Antibody replacements against a bacterial HNH endonuclease

The target, an HNH endonuclease or one domain of it: MSNFDNQQVKRVSEFVQKYMRDNKIDKMSADECAEILASNGILSNTVGPKPGFNFRQMLRDGRDGIIDLVDGAYQVRPKAKWIIFNNPNKKTSP

The starting antibody Fv: VH: EVQLLESGGGLVQPGGSLRLSCAASGFTFDDYDMAWVRQAPGKGLEWVSLLDGDNGNAYYADSVKGRFTISRDNSKNTLFLQMNRLRVEDTAVYFCVRGDEESLGVFDLWGRGTLVTVSS VL: DIQMTQSPSTLSASVGDRVTMTCRASQTIINDLAWYQQKPGKAPKLLIYQADILESGIPSRFSGSGSGTEFTLTISSLQPDDVATYYCQQYYSPSTFGLGTKVEIK

The two are predicted to dock like this:
């Protein structure tokens, strides 16, 4: 069960990838992504105990296979910080 | 060896103040959320406060807002809890806890606890 | 706040028994649930997070299940070392804990 669906994941993925391309950014933290998503009205950043929670929940739900994984999302090991890479060659949709 | 060690507990009168310290060893807590969780004698667990490891923002349970202040000194690998205007219901063992690297909200390392008793 | 209700309050079983205990959230927390074990005079120890992921170093006789509002901790074969109080924690919102289930050997 997830509070998100694959249409939201696609919108989030497309926005973050475009943002990184337009600004020539190679990678972003999950919390940096959460902030730009909220300031552009894409995904709220006021859910949960502190900022970043909502986007990180979307990342976890994608890792668990409940929804598609946000494009470029990477976690080197369990419980490690997430990194969102610019350079998914074609991963912008489910 | 990875551990957390609290100090500064003791007996204090209602309205008084106390400062707890938590020394971290075996890891650098810069990368982690750090928090305080308390347990009243014979009772369950209550989250008190959290300090975000990345940006340094502090968060508090409603029961302690305006009275408690969480802070850290990265050069000494030490977390603090300043407790002001203490009440009898603040009586508890206070645990220093480390959050996970991903900021899930779970506490994967706990100190031994330090007892705070607020009594006339 | 999200209220966490644990049951039973006390559980008495024999060594080798399969024991289960439950934790119910007042609203959905998806899978943002952790289980902790606390022995008298000691700090709690993380057992399980994300409802069903076993923390490193925890014996495999411990397992978790559930999602949404109802969650279960299972000990497949109770050992004397498992005598403790078990707490659930939600972290979908500002963190709250259940009141605990005390496990005893009869």
């Amino acid at each position: 069960m997830s509070n998100f669906d694959n249409q939201q994941v696609k919108r989030v993925s497309e926005f973050v990838q475009k943002y990184m391309r337009d600004n020539k950014i190679d990678k972003m933290s999950a919390d940096e992504c959460a902030e730009i998503l909220a300031s552009n009205g894409i995904l709220s950043n006021t859910v949960g105990p502190k900022p970043g929670f909502n986007f990180r929940q979307m990342l976890r739900d994608g890792r668990d296979g409940i929804i598609d994984l946000v494009d470029g999302a990477y976690q080197v090991r369990p419980k490690a910080k997430w990194i969102i890479f610019n350079n998914p060659n074609k991963k912008t949709s489910p | 060896e990875v551990q957390l060690l609290e100090s500064g507990g003791g007996l204090v009168q209602p309205g008084g103040s106390l400062r707890l310290s938590c020394a971290a060893s075996g890891f650098t807590f810069d990368d982690y959320d750090m928090a305080w969780v308390r347990q009243a004698p014979g009772k369950g667990l209550e989250w008190v406060s959290l300090l975000d490891g990345d940006n340094g923002n502090a968060y508090y349970a409603d029961s302690v807002k305006g009275r408690f202040t969480i802070s850290r000194d990265n050069s000494k690998n030490t977390l603090f809890l300043q407790m002001n205007r203490l009440r009898v219901e603040d009586t508890a063992v206070y645990f220093c806890v480390r959050g996970d690297e991903e900021s899930l909200g779970v506490f994967d390392l706990w100190g031994r606890g330090t007892l705070v008793t607020v009594s006339s | 706040d999200i209220q966490m209700t644990q049951s039973p309050s006390t559980l008495s079983a024999s060594v080798g028994d399969r024991v289960t205990m439950t934790c119910r959230a007042s609203q959905t927390i998806i899978n943002d649930l952790a289980w902790y074990q606390q022995k008298p005079g000691k700090a709690p120890k993380l057992l399980i997070y994300q409802a069903d992921i076993l923390e490193s170093g925890i014996p495999s006789r411990f397992s978790g299940s559930g999602s949404g509002t109802e969650f279960t901790l299972t000990i497949s074969s109770l050992q004397p070392d498992d005598v403790a109080t078990y707490y659930c924690q939600q972290y979908y919102s500002p963190s709250t804990f259940g009141l605990g289930t005390k496990v005893e050997i009869k």

The site spans helices and loops and is rich in basic residues, including Lys50, Arg56, Arg60, Arg63, Arg77, Lys79 and Lys81. It also holds Asp31, Val47, Pro49 and Phe53. Target residues have no prefix, while H: and L: mark the antibody's heavy and light chains, each numbered sequentially. None of these antibodies has been made or assayed; structures and outcomes alike are computed.

1. H:Glu102 forms a salt bridge with Arg63, hydrogen-bonds to Gln75 and Trp82, and lies against Arg60 and Lys79. L:Ile30 rests on Asn3, and L:Ser93 grazes Gly48 and Pro49. What word describes the predicted binding effect of H:Glu102 to Tyr, L:Ile30 to Phe and L:Ser93 to Ile? Decline, and a large one. No reliable pose emerges. Removing an acid from such basic surroundings is a plausible cause, though it is not tested alone.

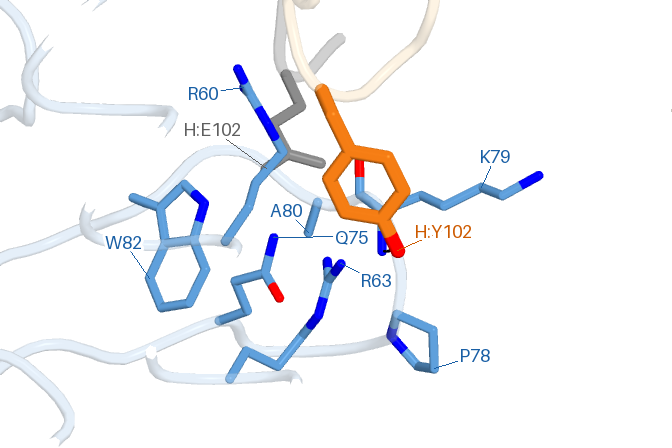
H:Glu102 to Tyr near Arg60, Arg63 and Lys79, with the old side chain gray, the new one orange and target residues blue. Each close-up shows one of several predicted models, with close polar atoms joined by dashes; the text goes by what most predictions agree on, which may be fewer bonds.

2. H:Asp33 and H:Asp52 both pair with Lys50, while H:Asp108 has no lasting contact. How is predicted binding affected by H:Asp33 to Ser, H:Asp52 to Asn and H:Asp108 to Thr? Very negatively. The antibody cannot be placed with confidence. Serine and asparagine can hydrogen-bond but carry no charge, so Lys50 probably loses much of its attraction.

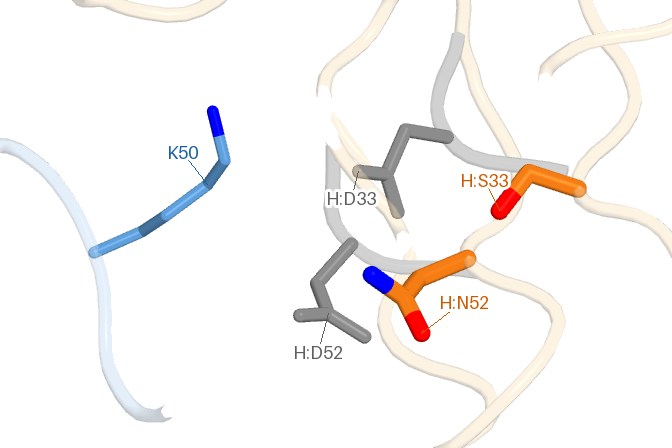
H:Asp52 to Asn and H:Asp33 to Ser beside Lys50.

3. H:Asp52 pairs with Lys50, the framework residue L:Tyr49 brushes Lys79, and L:Tyr92 hydrogen-bonds to Asn3. Would H:Asp52 to Leu, L:Tyr49 to Leu and L:Tyr92 to Pro hurt binding? Yes, they are predicted to hurt badly. The pose is left uncertain. Leucine cannot offset the charge of Lys50, and proline may distort CDR-L3.

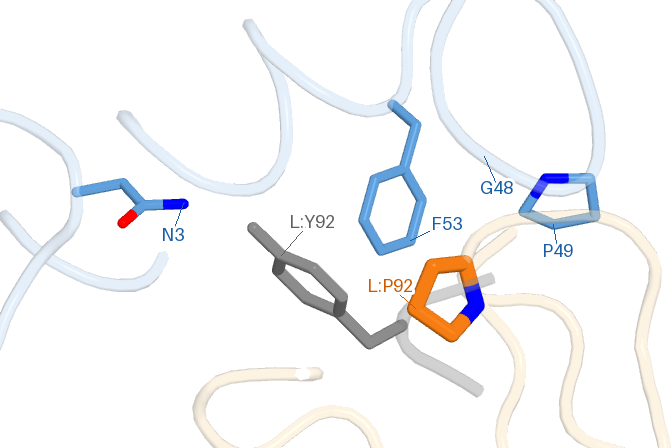
L:Tyr92 to Pro with Asn3, Gly48, Pro49 and Phe53.

4. H:Leu104 leans on Arg60, while L:Thr28 and L:Gln50 make no consistent contact. What is expected for binding after H:Leu104 to Gln, L:Thr28 to Asp and L:Gln50 to Trp? Decline, a steep one. No dependable complex is found, and the old contacts do not reveal which replacement is responsible.

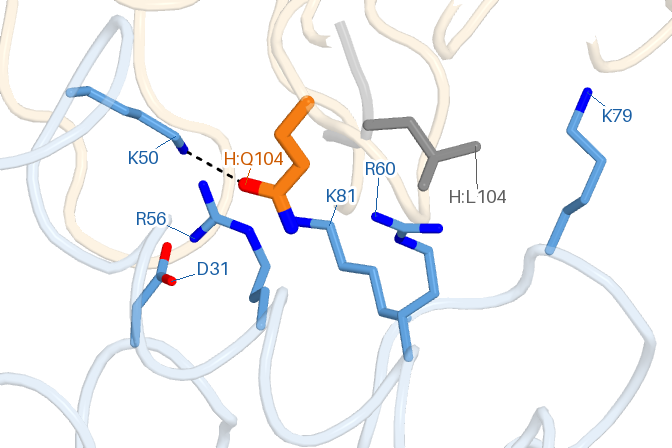
H:Leu104 to Gln with Lys50, Arg56 and Arg60.

5. H:Asn57 and H:Gly105 have no steady partner, and L:Ser93 just reaches Gly48 and Pro49. How does modelled binding respond to H:Asn57 to Lys, H:Gly105 to Phe and L:Ser93 to Pro? Negatively. The design has no trustworthy pose. Added positive charge may suit this basic site poorly, and losing glycine or gaining proline restricts the shapes a loop can take.

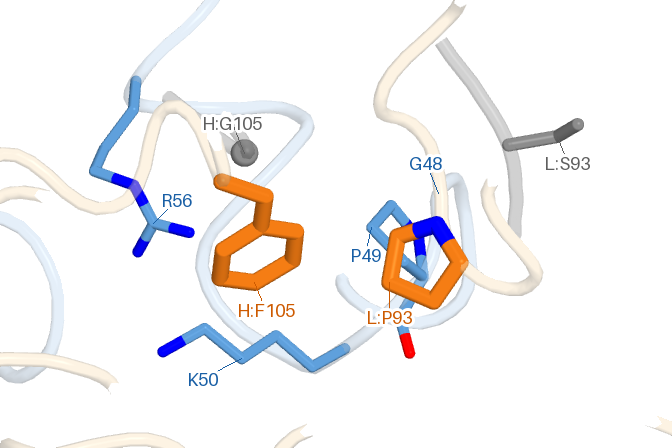
L:Ser93 to Pro and H:Gly105 to Phe, laid onto the baseline's pose near Gly48, Pro49, Lys50 and Arg56.

6. L:Tyr91 makes only light contact with Pro49 and Phe53. Would L:Tyr91 to Lys weaken the antibody's hold? Yes, severely, according to the prediction. No pose is convincing. This lone replacement shows that a lightly touching residue can matter: the ring may support neighboring loops, or the basic surface may repel lysine.

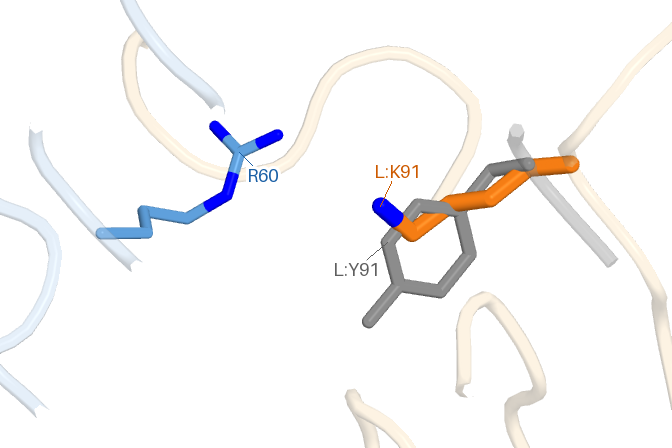
L:Tyr91 to Lys, laid onto the baseline's pose, with Arg60.

7. H:Tyr59 lies against Lys50 and Pro51, H:Asp31 skims Lys81, and L:Tyr49 skims Lys79. Which word sums up predicted binding after H:Asp31 to Glu, H:Tyr59 to His and L:Tyr49 to Lys? Decline, by a wide margin. The binding mode is unresolved. The smaller histidine may cover Lys50 and Pro51 less well, and the new lysine could repel Lys79.

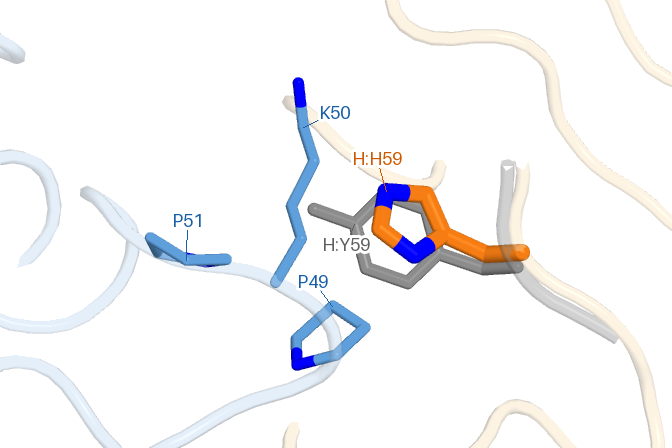
H:Tyr59 to His, laid onto the baseline's pose beside Pro49, Lys50 and Pro51.

8. L:Asp32, in CDR-L1, sits at the fringe of Phe53 and Gln57. How is predicted binding affected by L:Asp32 to Phe? Positively. The ring packs against Val47 and Phe53, a nonpolar patch that probably suits it better than a carboxylate. Elsewhere, H:Asp54 gains a salt bridge with Arg56, H:Asn55 a hydrogen bond to the target's Asp31, and the H:Glu102 backbone a hydrogen bond to Arg60. This design becomes the baseline.

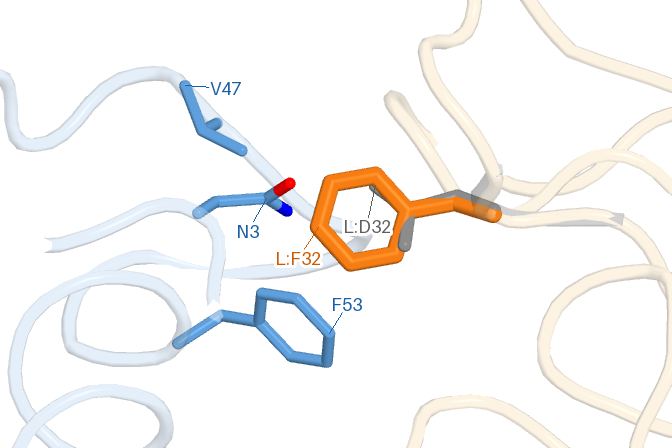
L:Asp32 to Phe near Asn3, Val47 and Phe53, with the old binder laid onto the new pose.

9. L:Tyr92 now rests on Val47 and shares a backbone hydrogen bond with Gly48. H:Asp33 pairs with Lys50, and L:Ser93 grazes Gly48 and Pro49. Would H:Asp33 to Glu, L:Tyr92 to Val and L:Ser93 to Gly hurt binding? Yes, a large loss is expected. Glutamate keeps the salt bridge, but valine only brushes Pro49 and glycine has no steady contact. Losing hold of Val47 and Gly48 may outweigh new contacts around Lys79.

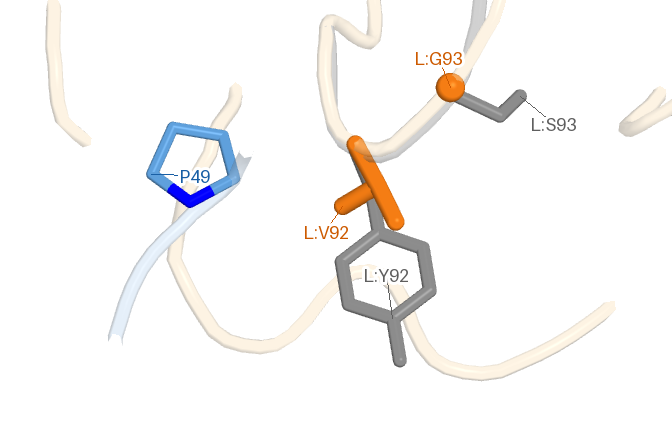
L:Tyr92 to Val and L:Ser93 to Gly near Pro49, with the old binder laid onto the new pose.

10. L:Gln50 just reaches Gln57, L:Tyr92 holds Val47 and Gly48, and L:Ser93 skims the same loop. What word fits the computed binding effect of L:Gln50 to Asn, L:Tyr92 to Leu and L:Ser93 to Leu? Decline. L:Leu93 gains packing against Lys50, but L:Leu92 merely grazes Gly48 and Pro49, and L:Asn50 finds no partner. The new packing apparently fails to repay the losses.

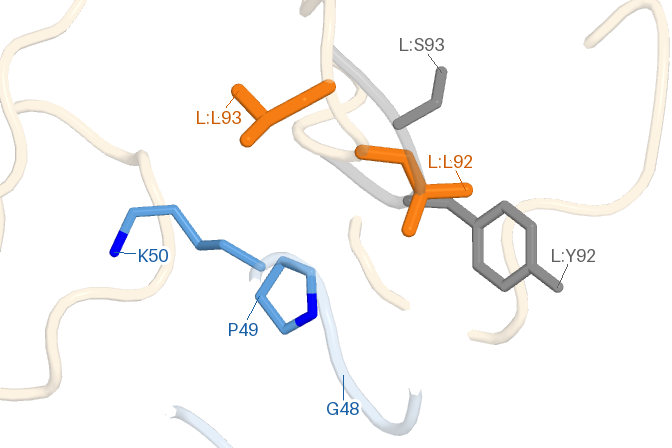
L:Tyr92 to Leu and L:Ser93 to Leu near Gly48, Pro49 and Lys50, with the old binder laid onto the new pose.

11. H:Asp100 has no regular contact, H:Glu101 lies along Lys79, and L:Tyr92 engages Val47 and Gly48. How does predicted binding respond to H:Asp100 to Glu, H:Glu101 to Arg and L:Tyr92 to Asp? Very negatively. No credible pose results. Arginine probably meets repulsion near Lys79, and aspartate is a poor partner for nonpolar Val47.

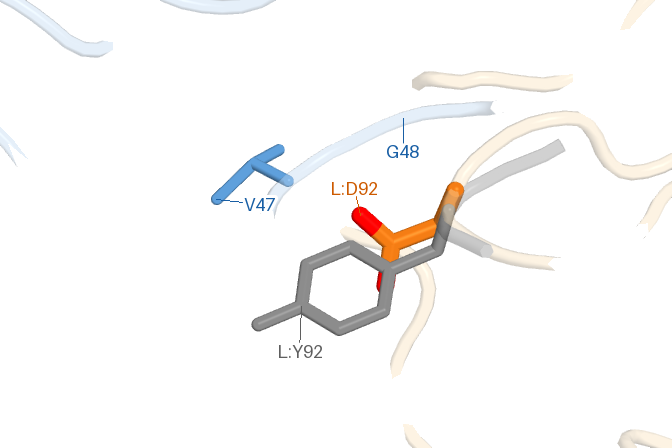
L:Tyr92 to Asp beside Val47 and Gly48.

12. H:Asp52 pairs with Lys50, H:Glu102 reaches past Arg60 and Lys79 to Arg63, and H:Gly105 brushes Pro49. Would H:Asp52 to Glu, H:Glu102 to Asp and H:Gly105 to Val harm binding? Yes, the predicted harm is large. H:Glu52 keeps Lys50, H:Val105 meets Pro49, and the shorter H:Asp102 pairs with Arg60 instead of Arg63. Despite new hydrogen bonds, H:Asp54 loses its bridge to Arg56 and H:Tyr59 leaves Pro51, suggesting that side-chain size matters even when charge is preserved.

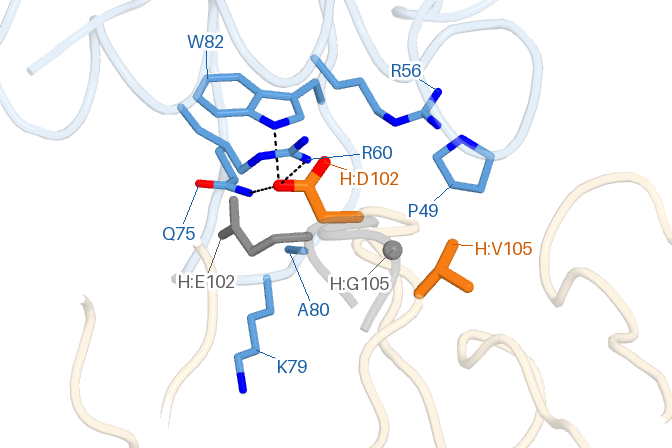
H:Glu102 to Asp and H:Gly105 to Val with Pro49, Arg56, Arg60 and Lys79.

13. H:Asp54 pairs with Arg56 and touches Lys81, H:Ser103 hydrogen-bonds to Lys50, and H:Leu104 leans on Arg60. What is the predicted binding effect of H:Asp54 to Glu, H:Ser103 to Tyr and H:Leu104 to Gln? Improvement. H:Glu54 keeps the same partners, H:Tyr103 packs against Phe53 and Arg60, and H:Gln104 lies against Lys50. The added aromatic surface may help, although its share cannot be separated. All three replacements join the baseline.

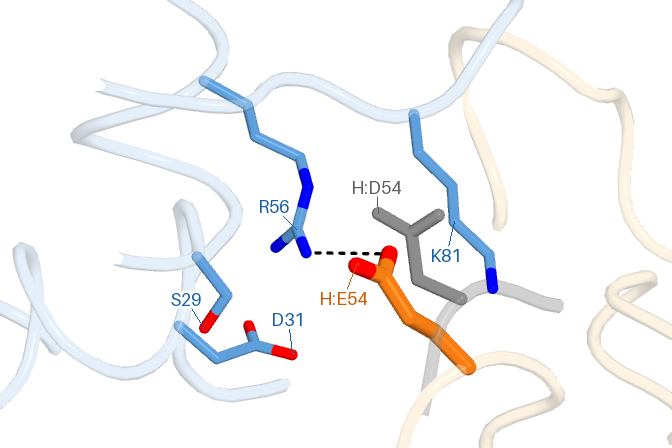
H:Asp54 to Glu with the target's Ser29, Asp31, Arg56 and Lys81.

14. H:Glu101 touches Lys79, L:Ile30 rests on Asn3, and L:Tyr92 holds Val47 and Gly48. How is modelled binding affected by H:Glu101 to Leu, L:Ile30 to Asp and L:Tyr92 to Leu? Negatively, and strongly so. H:Leu101 meets Lys81 while its backbone bonds to Arg56 and Lys79, and L:Asp30 hydrogen-bonds to Asn3. L:Leu92 keeps Gly48 but loses Val47, so reduced light-chain packing is a likely cost.

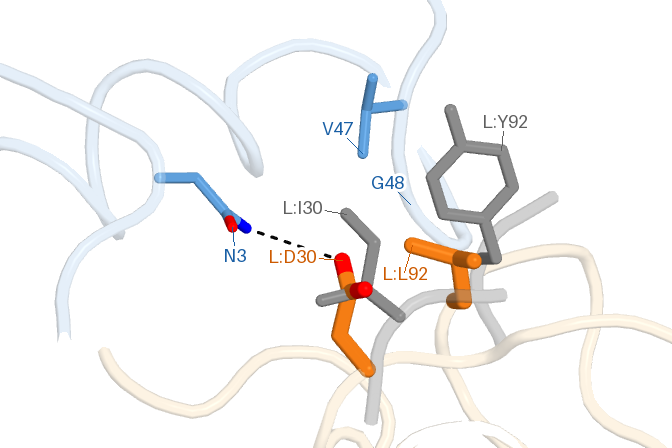
L:Tyr92 to Leu and L:Ile30 to Asp with Asn3, Val47 and Gly48.

15. H:Gln104 lies against Lys50, L:Tyr91 now against Phe53, and L:Tyr92 against Val47. Would H:Gln104 to Arg, L:Tyr91 to Leu and L:Tyr92 to Asn loosen the grip? Yes, they are predicted to loosen it greatly. The pose shifts. Arginine pairs with the target's Asp31 but approaches the like charges of Lys50 and Arg56, while both new light-chain residues only skim Pro49. Repulsion and lost aromatic packing may both contribute.

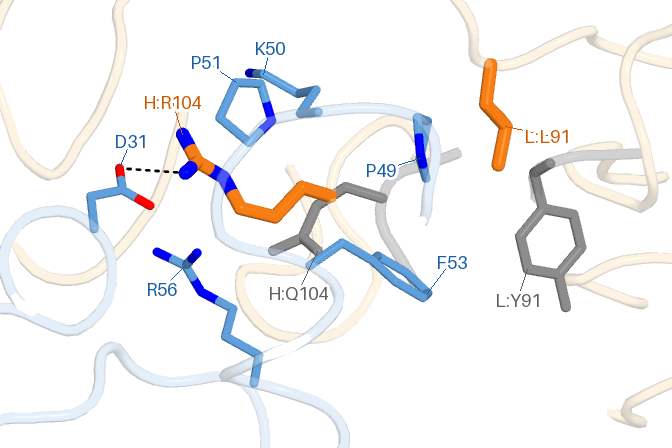
H:Gln104 to Arg and L:Tyr91 to Leu with the target's Asp31, Pro49, Lys50, Phe53 and Arg56.

16. H:Asp31 now pairs with Lys81, H:Glu101 touches Lys79, and H:Gln104 touches Lys50. What word describes expected binding after H:Asp31 to Glu, H:Glu101 to Leu and H:Gln104 to Pro? Improvement. The longer H:Glu31 forms a salt bridge with Arg77, leucine keeps the packing against Lys79, and proline contacts Phe53 as well as Lys50. Proline may also steady CDR-H3, but the gain belongs to the set, which enters the baseline together.

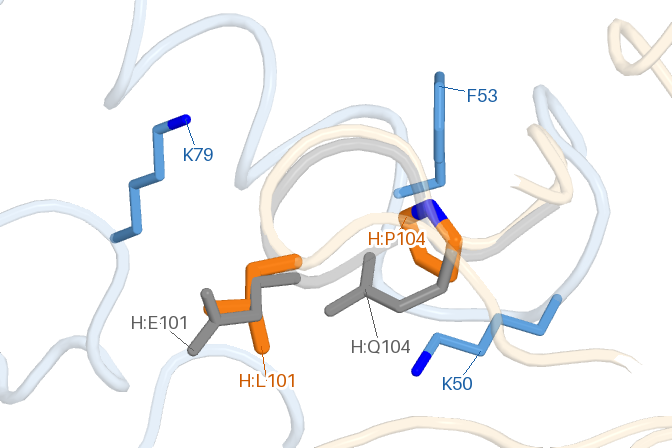
H:Gln104 to Pro and H:Glu101 to Leu with Lys50, Phe53 and Lys79.

17. H:Tyr59 covers Lys50 and Pro51, H:Tyr103 covers Phe53 and Arg60, and L:Tyr91 also meets Phe53. How is predicted binding affected by H:Tyr59 to Asp, H:Tyr103 to Arg and L:Tyr91 to Trp? Very negatively. Tryptophan still reaches Phe53, but neither new heavy-chain residue keeps a steady contact. The loss of those tyrosine rings is the likeliest explanation.

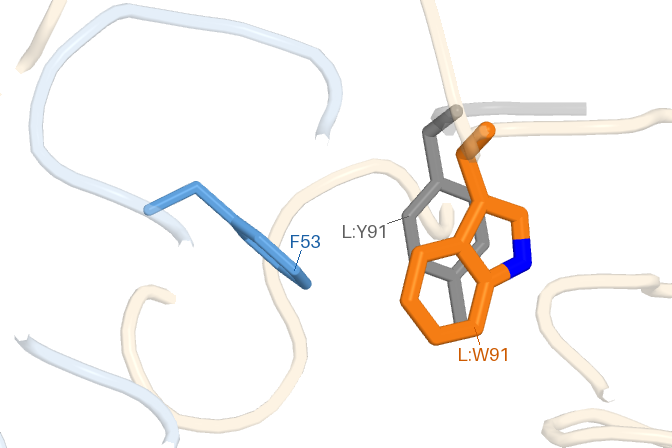
L:Tyr91 to Trp beside Phe53.

Design 16 is the best overall and is predicted to bind far better than the start, from which it differs by H:Glu31, H:Glu54, H:Leu101, H:Tyr103, H:Pro104 and L:Phe32. Its modelled interface is well defined.

Its sequence: VH: EVQLLESGGGLVQPGGSLRLSCAASGFTFDEYDMAWVRQAPGKGLEWVSLLDGENGNAYYADSVKGRFTISRDNSKNTLFLQMNRLRVEDTAVYFCVRGDLEYPGVFDLWGRGTLVTVSS VL: DIQMTQSPSTLSASVGDRVTMTCRASQTIINFLAWYQQKPGKAPKLLIYQADILESGIPSRFSGSGSGTEFTLTISSLQPDDVATYYCQQYYSPSTFGLGTKVEIK

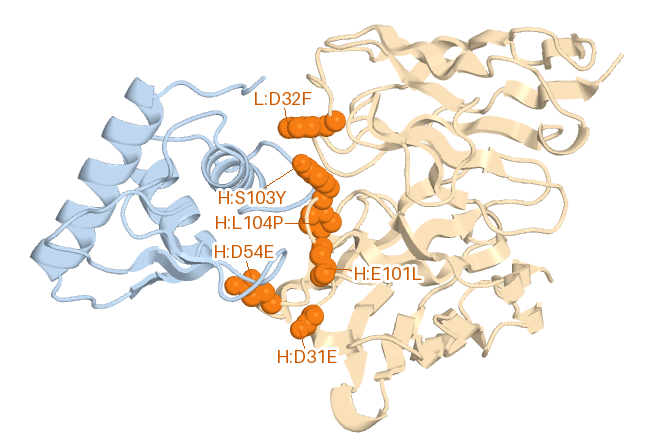
The whole final complex, with the target pale blue, the binder pale orange and side chains that differ from the start as orange spheres.

What does this target want from a binder? The predictions favor acids placed against its basic residues: H:Asp33 and H:Asp52 at Lys50, H:Glu54 at Arg56, H:Glu102 at Arg63 and H:Glu31 at Arg77. Not every neighbor of a lysine needs a charge, since H:Leu101 packs against Lys79 and H:Tyr59 against Lys50 and Pro51.

They also favor rings over the nonpolar patch. L:Phe32, L:Tyr91, H:Tyr103 and H:Pro104 gather around Phe53, while L:Phe32 and L:Tyr92 cover Val47. Only the gain from L:Phe32 is shown in isolation.

The predictions disfavor neutralizing the acids at Lys50 or Arg63, bringing lysine or arginine to this basic surface, and giving up the interface tyrosines. Every design that replaces L:Tyr92 fares worse, as do those that alter the length of H:Asp33, H:Asp52 or H:Glu102, though always alongside other replacements.